The target is a DUF4279 domain-containing protein from Nonomuraea.

Target sequence: MRIEHSATLRIMSDVHSPIEISEALGVRPSAVTHTGDWELEASAHGNEASLEELIRAVTDPLLGLADKLASLASQGATIELHLTRDLLGPGAGALCFMLDAPVIKLLGEVGAEVWIDEYDEVEWERNAHTPSA

Starting nanobody (VHH), numbered sequentially along the chain: QVQLVESGGGLVQAGGSLRLSCAASGSIENVISEGWYRQAPGKQRELVATIYSNGYTKYADSVKGRFTISRDNAKNTVYLQMNSLKPEDTAVYYCRHLGLRGGTVTAYWGQGTQVTVSS

The two are predicted to dock like this:
Amino acid sequence: MRIEHSATLRIMSDVHSPIEISEALGVRPSAVTHTGDWELEASAHGNEASLEELIRAVTDPLLGLADKLASLASQGATIELHLTRDLLGPGAGALCFMLDAPVIKLLGEVGAEVWIDEYDEVEWERNAHTPSA
Amino acid sequence: QVQLVESGGGLVQAGGSLRLSCAASGSIENVISEGWYRQAPGKQRELVATIYSNGYTKYADSVKGRFTISRDNAKNTVYLQMNSLKPEDTAVYYCRHLGLRGGTVTAYWGQGTQVTVSS
């Protein structure tokens, strides 16, 4: 079974640059998008890490910073936790994850939304051997 | 290069106790979690206990109340205290550390230590 996971905590702002966000939080981003969004990202191949562990990787650096994040949000920043699954092979398993209490508390205090995307390449690979009529 | 070395396994009678240790022989940047997994013959490897970098712990239901995971930061060592051992706890126990570098999560595994609980 081939699955790739990622978790991304993203801060989007028209007011603060990524440098200003880093300074406000005392945390450097792992990436900045081409549109200027501040991100912490963690990804894993296969079953090397659970989705829960990836979520903790991008939220734990921000535990204890809820007031600073809430301040950014009150000034117009949008905060998201984005979860991605890529189903790259046959026999993909069920989606199963949970948000631990510390994570729920952080996300709630800062007004963050959770987004889940799943991309299924298994159907594409199957259809590649069945030409259209 | 990081190596994890487990110690403290062995043969023990049911109801007994063992303490497993896991020491890292290098540094792992941005540790997300440290934990213990076990694998009995013919079974899949299963989570036993995890400790996250902020101290939050999680346990498999089968070991709650009997096993305790802990970390000694001064020794850079993670422990699993196993009390009230049962024959069902017989397995190879593996230490795992999970690190984050540049957005990529890397799992580091020890070689395993055998725990055998006789009735």

All structures and outcomes described here are computational predictions, and none has been confirmed by experiment.

The first candidate carries I32V in CDR1, where the isoleucine rests against A57 of a target helix. The predicted consequence is strengthened binding, and this candidate becomes the parent. Valine keeps the contact with target A57, which suggests that a branched hydrophobic side chain one carbon shorter fits this spot more comfortably.

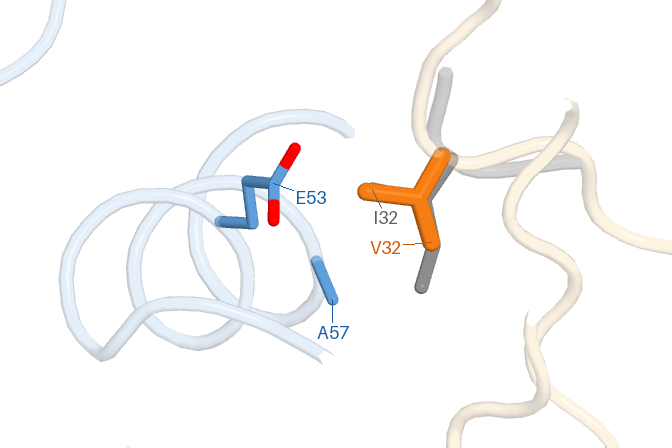
I32V beside target E53 and A57, with the old side chain in gray, the new one in orange and target residues in blue. The close-ups each come from a single predicted structure, whose polar contacts are dashed; only those that persist from model to model count as bonds in the text.

V105I alters a CDR3 residue that forms a backbone-to-backbone hydrogen bond with target S43 and leans on target L54. Compared with the parent, it produces looser predicted binding and is not retained. Isoleucine keeps both interactions and adds packing against target S43 and A44, while binder K58 loses its packing against target E52. The extra bulk may shift the binder unfavorably despite the added contact.

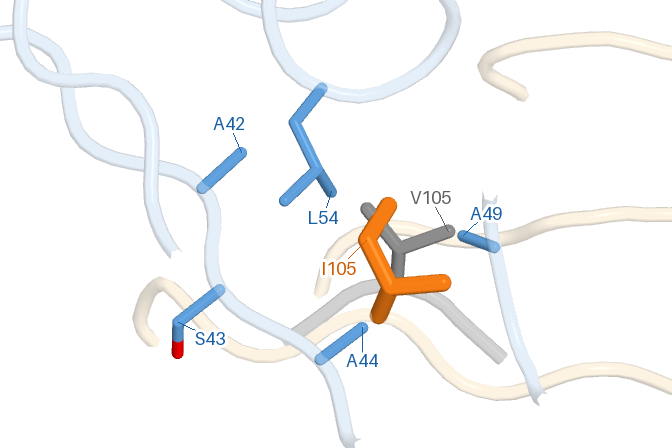
V105I with target A42, S43, A44, A49 and L54.

R96P replaces the CDR3 arginine that forms a salt bridge with target E53. This variant is predicted to bind the target far worse and is discarded. It cannot be placed reliably on the target, so its contacts are unknown. Proline removes the positive charge and restricts the backbone at the base of the loop, and either effect could be responsible.

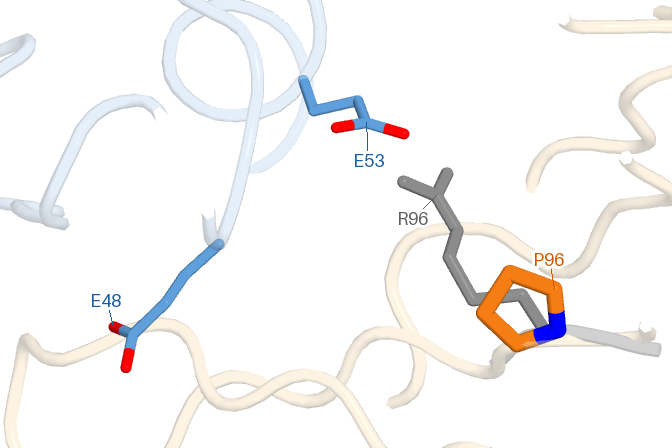
R96P with target E48 and E53.

Y52L changes a CDR2 tyrosine that lies against E53 and R56 on the target helix. In the modelled complex, the mutation is strongly affinity-reducing, and the parent stands. No dependable binding geometry emerges. Leucine is hydrophobic, but it probably cannot replace the broad, flat ring that covers these two long, charged side chains.

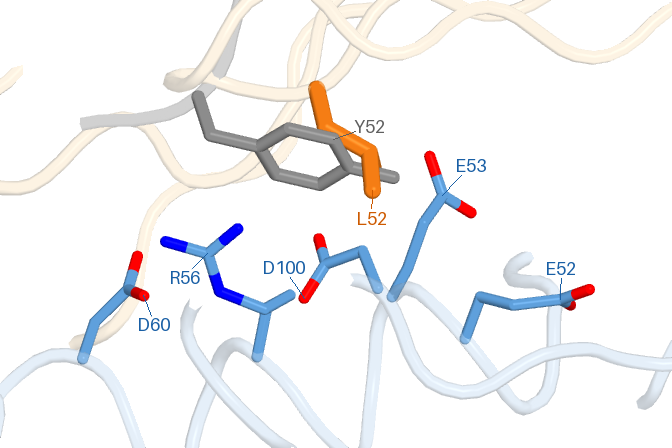
Y52L with target E52, E53, R56, D60 and D100.

L100G removes the CDR3 side chain that contacts A42 on a target strand. In silico, it should lower affinity sharply, so leucine is kept. The position of the mutant on the target is uncertain. Glycine plausibly both gives up a hydrophobic contact and makes the loop more flexible.

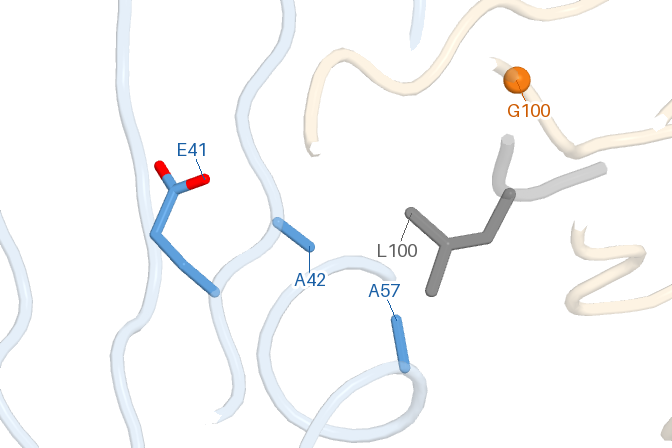
L100G with target E41, A42 and A57.

L100H exchanges the same leucine, next to target A42, for a polar ring. The predicted direction of binding is steeply downward, and the parent is unchanged. Again the complex is too uncertain for contacts to be assigned. Together with the glycine result, this suggests that filling the space is not enough and that the shape or nonpolar character of leucine matters.

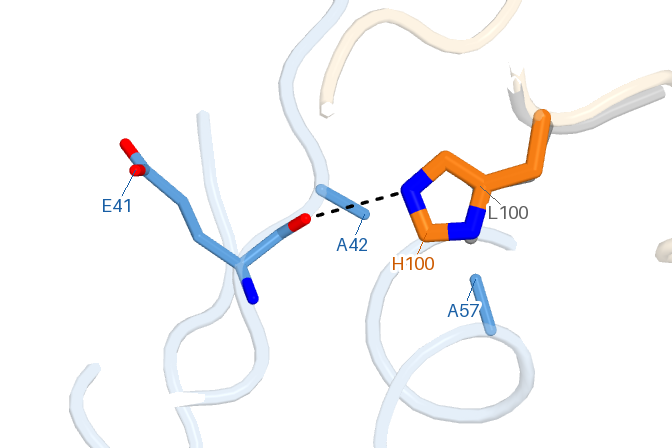
L100H with target E41, A42 and A57.

V105A shortens the CDR3 valine that touches target L54 and pairs through its backbone with target S43. The computed consequence is stronger binding, and the mutation joins I32V in the parent. Alanine preserves the backbone hydrogen bond but no longer reaches target L54, and binder Y52 loses its packing against target E53. These losses do not explain the gain. Given the isoleucine result, a smaller side chain may let the loop settle more easily along the target strand.

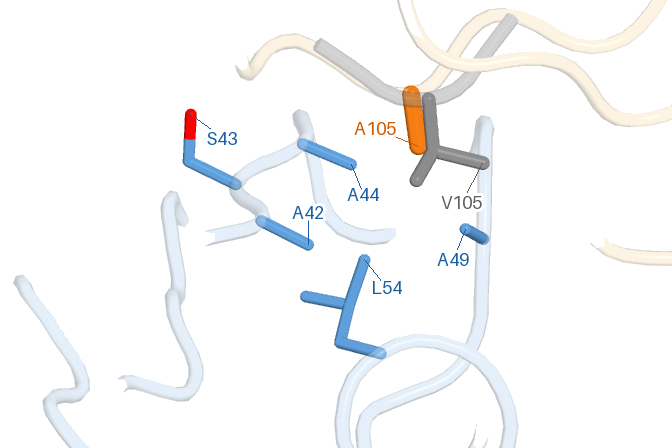
V105A with target A42, S43, A44, A49 and L54.

T104E+A105V changes adjacent CDR3 residues: T104 only grazes target S43, while A105 hydrogen-bonds to its backbone. Relative to the parent, the pair is expected to give looser binding and is dropped. The glutamate lies against target H45 and hydrogen-bonds to it, and the valine regains target L54. Binder Y52 and A107 also gain packing against target E53 and E48, respectively. Reversing the favorable V105A may account for the decline despite these contacts, but the effect of T104E is not isolated.

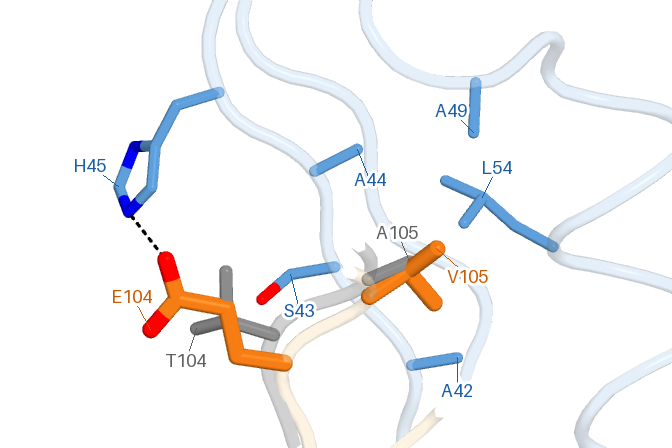
T104E+A105V with target A42, S43, A44, H45, A49 and L54.

N54D places a negative charge in CDR2, where the asparagine sits against target D60. The variant is predicted to bind better and becomes the parent. Aspartate forms a salt bridge with target R56 and contacts target L63. Nearby, binder V32 gains contact with target R56, while binder S33 gains a hydrogen bond to target E53 and binder Y52 packs against that glutamate again. The new charge pair probably seats both CDR1 and CDR2 more closely on the helix.

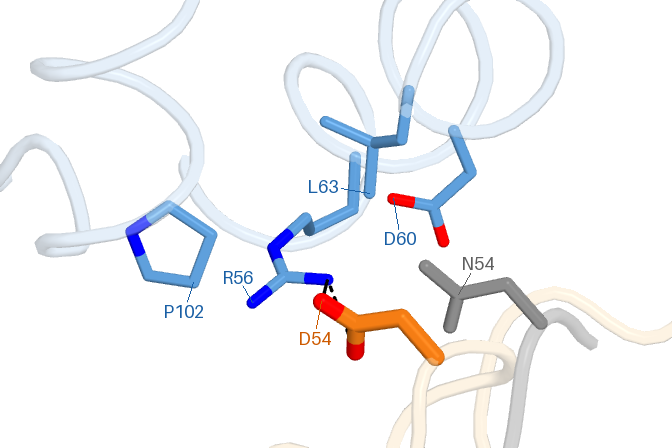
N54D with target R56, D60, L63 and P102.

S53D+Y56P alters two CDR2 residues: S53 hydrogen-bonds to target D60, and Y56 lies against target R56, D100 and P102. In the modelled complex, the combination greatly reduces affinity and is rejected. The new aspartate has no stable target contact, and the proline only brushes target R56. Binder V32 also loses target R56, and binder D54 loses target L63. Repulsion from target D60, loss of the aromatic ring and a constrained backbone are all plausible causes that this candidate cannot separate.

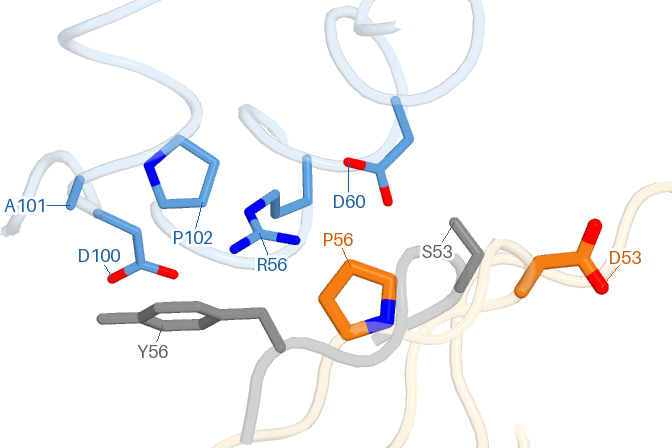
S53D+Y56P with target R56, D60, D100, A101 and P102.

Y52L+R96E replaces the CDR2 tyrosine covering target E53 and R56, along with the CDR3 arginine that pairs with target E53 and hydrogen-bonds to the backbone of target E48. By computation, affinity should fall steeply, and neither mutation is kept. No trustworthy arrangement of the complex is obtained. Glutamate would probably repel target E53, but Y52L alone is already very damaging in an earlier parent, so the cost of the charge reversal is unknown.

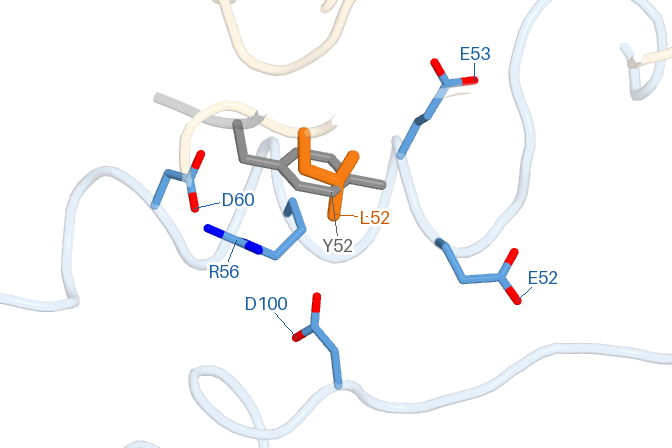
The Y52L mutation of this pair, with target E52, E53, R56, D60 and D100.

T106V swaps a hydroxyl for a methyl group at a CDR3 position in marginal contact with target E48. Predicted binding shows no clear movement in either direction, and the parent keeps threonine. Valine makes the same glancing contact, which suggests that this side chain contributes little to the interface.

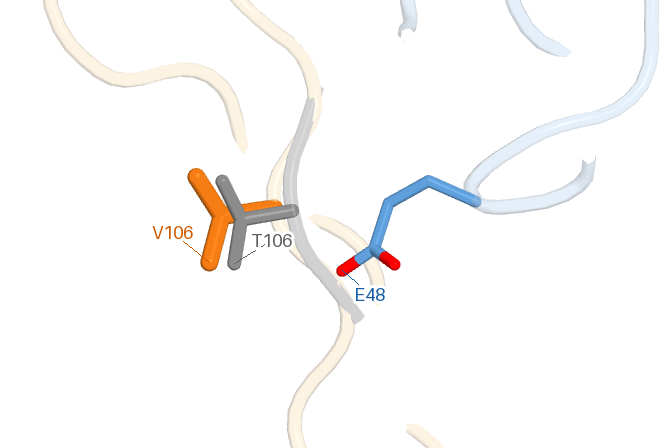
T106V with target E48.

Y52R puts a positive charge in place of the CDR2 ring that rests on target E53 and R56. The predicted consequence is greatly weakened binding, and tyrosine stays. The mutant has no well-defined placement on the target. Although arginine could in principle pair with target E53, it may be repelled by target R56, and it lacks the rigid ring.

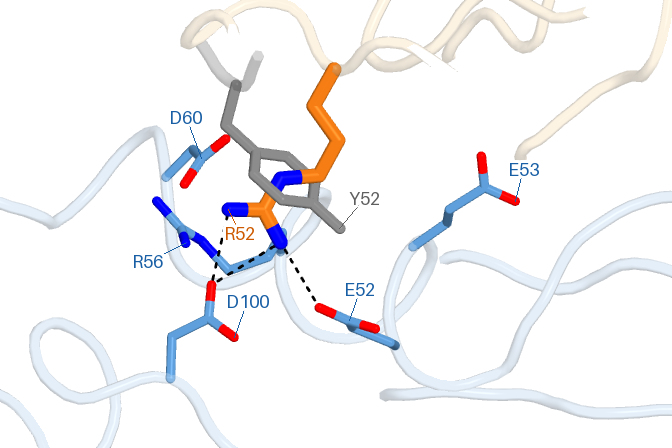
Y52R with target E52, E53, R56, D60 and D100.

K58N+G103T spans two loops. In CDR2, K58 forms a salt bridge with target E52 and contacts target M98; in CDR3, G103 hydrogen-bonds through its backbone to target S43. Compared with the parent, the pair produces tighter predicted binding, and both mutations are carried forward. Threonine keeps the bonds to target S43 and adds packing against target E41. Asparagine gives up the salt bridge and scarcely reaches target M98, and binder Y56 loses contact with target R56. Threonine favors extended backbones and may suit pairing with the target strand, but neither mutation can be credited individually.

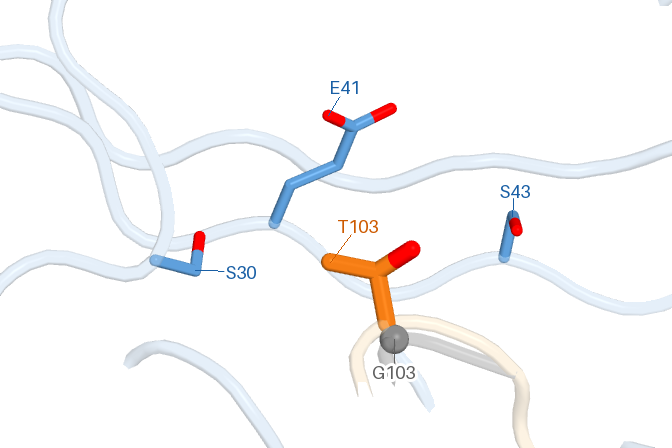
The G103T mutation of this pair, with target S30, E41 and S43.

Y52Q substitutes a neutral amide for the CDR2 ring lying across target E53 and R56. This variant is expected to bind far worse and is not adopted. Glutamine keeps contact with target R56 but loses target E53, against which binder S33 and T50 now pack. Binder V32 and D54 lose their packing against target R56 and L63, respectively, and binder A107 loses its backbone hydrogen bond to target E48. Taken with the leucine and arginine results, this suggests that the tyrosine helps to align the wider interface.

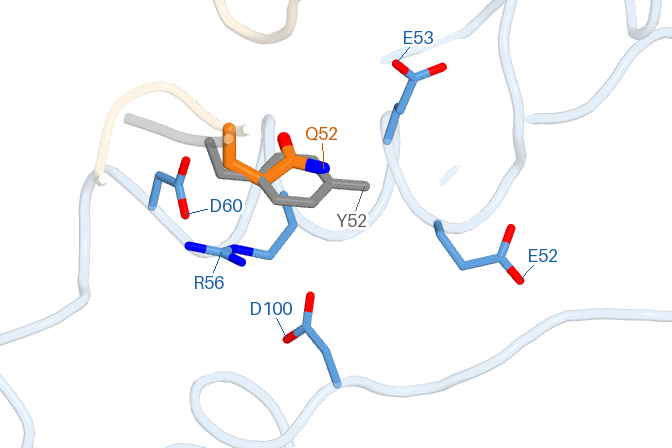
Y52Q with target E52, E53, R56, D60 and D100.

A105H introduces a ring at the CDR3 alanine whose backbone pairs with target S43. In the modelled complex, it is a strongly affinity-reducing change, and alanine is retained. The binding geometry is too uncertain to interpret. Crowding beside the target strand is a likely cause, consistent with the preference for alanine over valine and for valine over isoleucine.

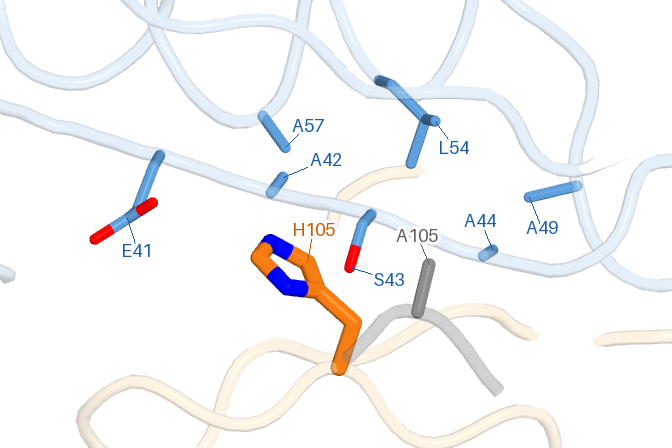
A105H with target E41, A42, S43, A44, A49, L54 and A57.

The best design overall carries I32V+N54D+K58N+G103T+V105A. It is predicted to bind far better than the starting nanobody, and its interface is modelled with confidence.

Final sequence: QVQLVESGGGLVQAGGSLRLSCAASGSIENVVSEGWYRQAPGKQRELVATIYSDGYTNYADSVKGRFTISRDNAKNTVYLQMNSLKPEDTAVYYCRHLGLRGTTATAYWGQGTQVTVSS

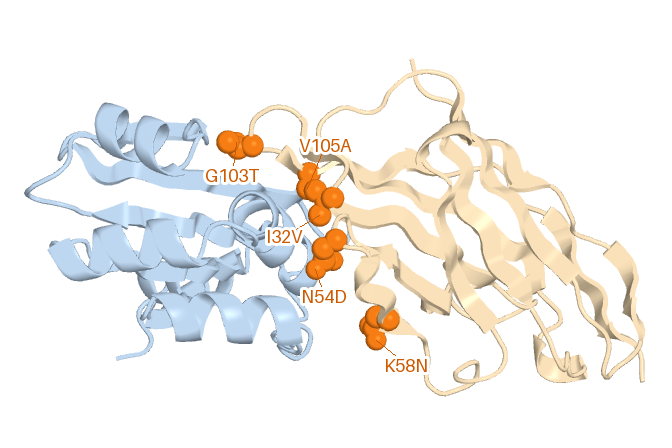
The whole final complex, with the target in pale blue, the binder in pale orange and side chains that differ from the start as orange spheres.

The predictions favor a binder that engages both the target helix bearing E53, R56 and D60 and the target strand around S43. On the helix, they favor tyrosine at binder position 52 over target E53 and R56, arginine at 96 paired with target E53, aspartate at 54 paired with target R56, and a compact valine at 32 against target A57. Binder S33 and S53 supply hydrogen bonds and binder Y56 covers target D100 and P102, although none of the three is tested alone.

Along the strand, the predictions favor backbone hydrogen bonds from binder positions 103 and 105 to target S43, with a small side chain at 105 and leucine at 100 against target A42. Threonine at binder position 103 is favored in combination with asparagine at 58, so the salt bridge to target E52 appears dispensable. Binder position 106 accepts either threonine or valine.

The binder changes to avoid are replacement of Y52 or L100, proline at 96, bulk at 105 and the S53D+Y56P pair; an acidic residue at 96 is also suspect. Added contacts do not by themselves improve predicted binding, which seems to depend more on side chains that match the local space and charge.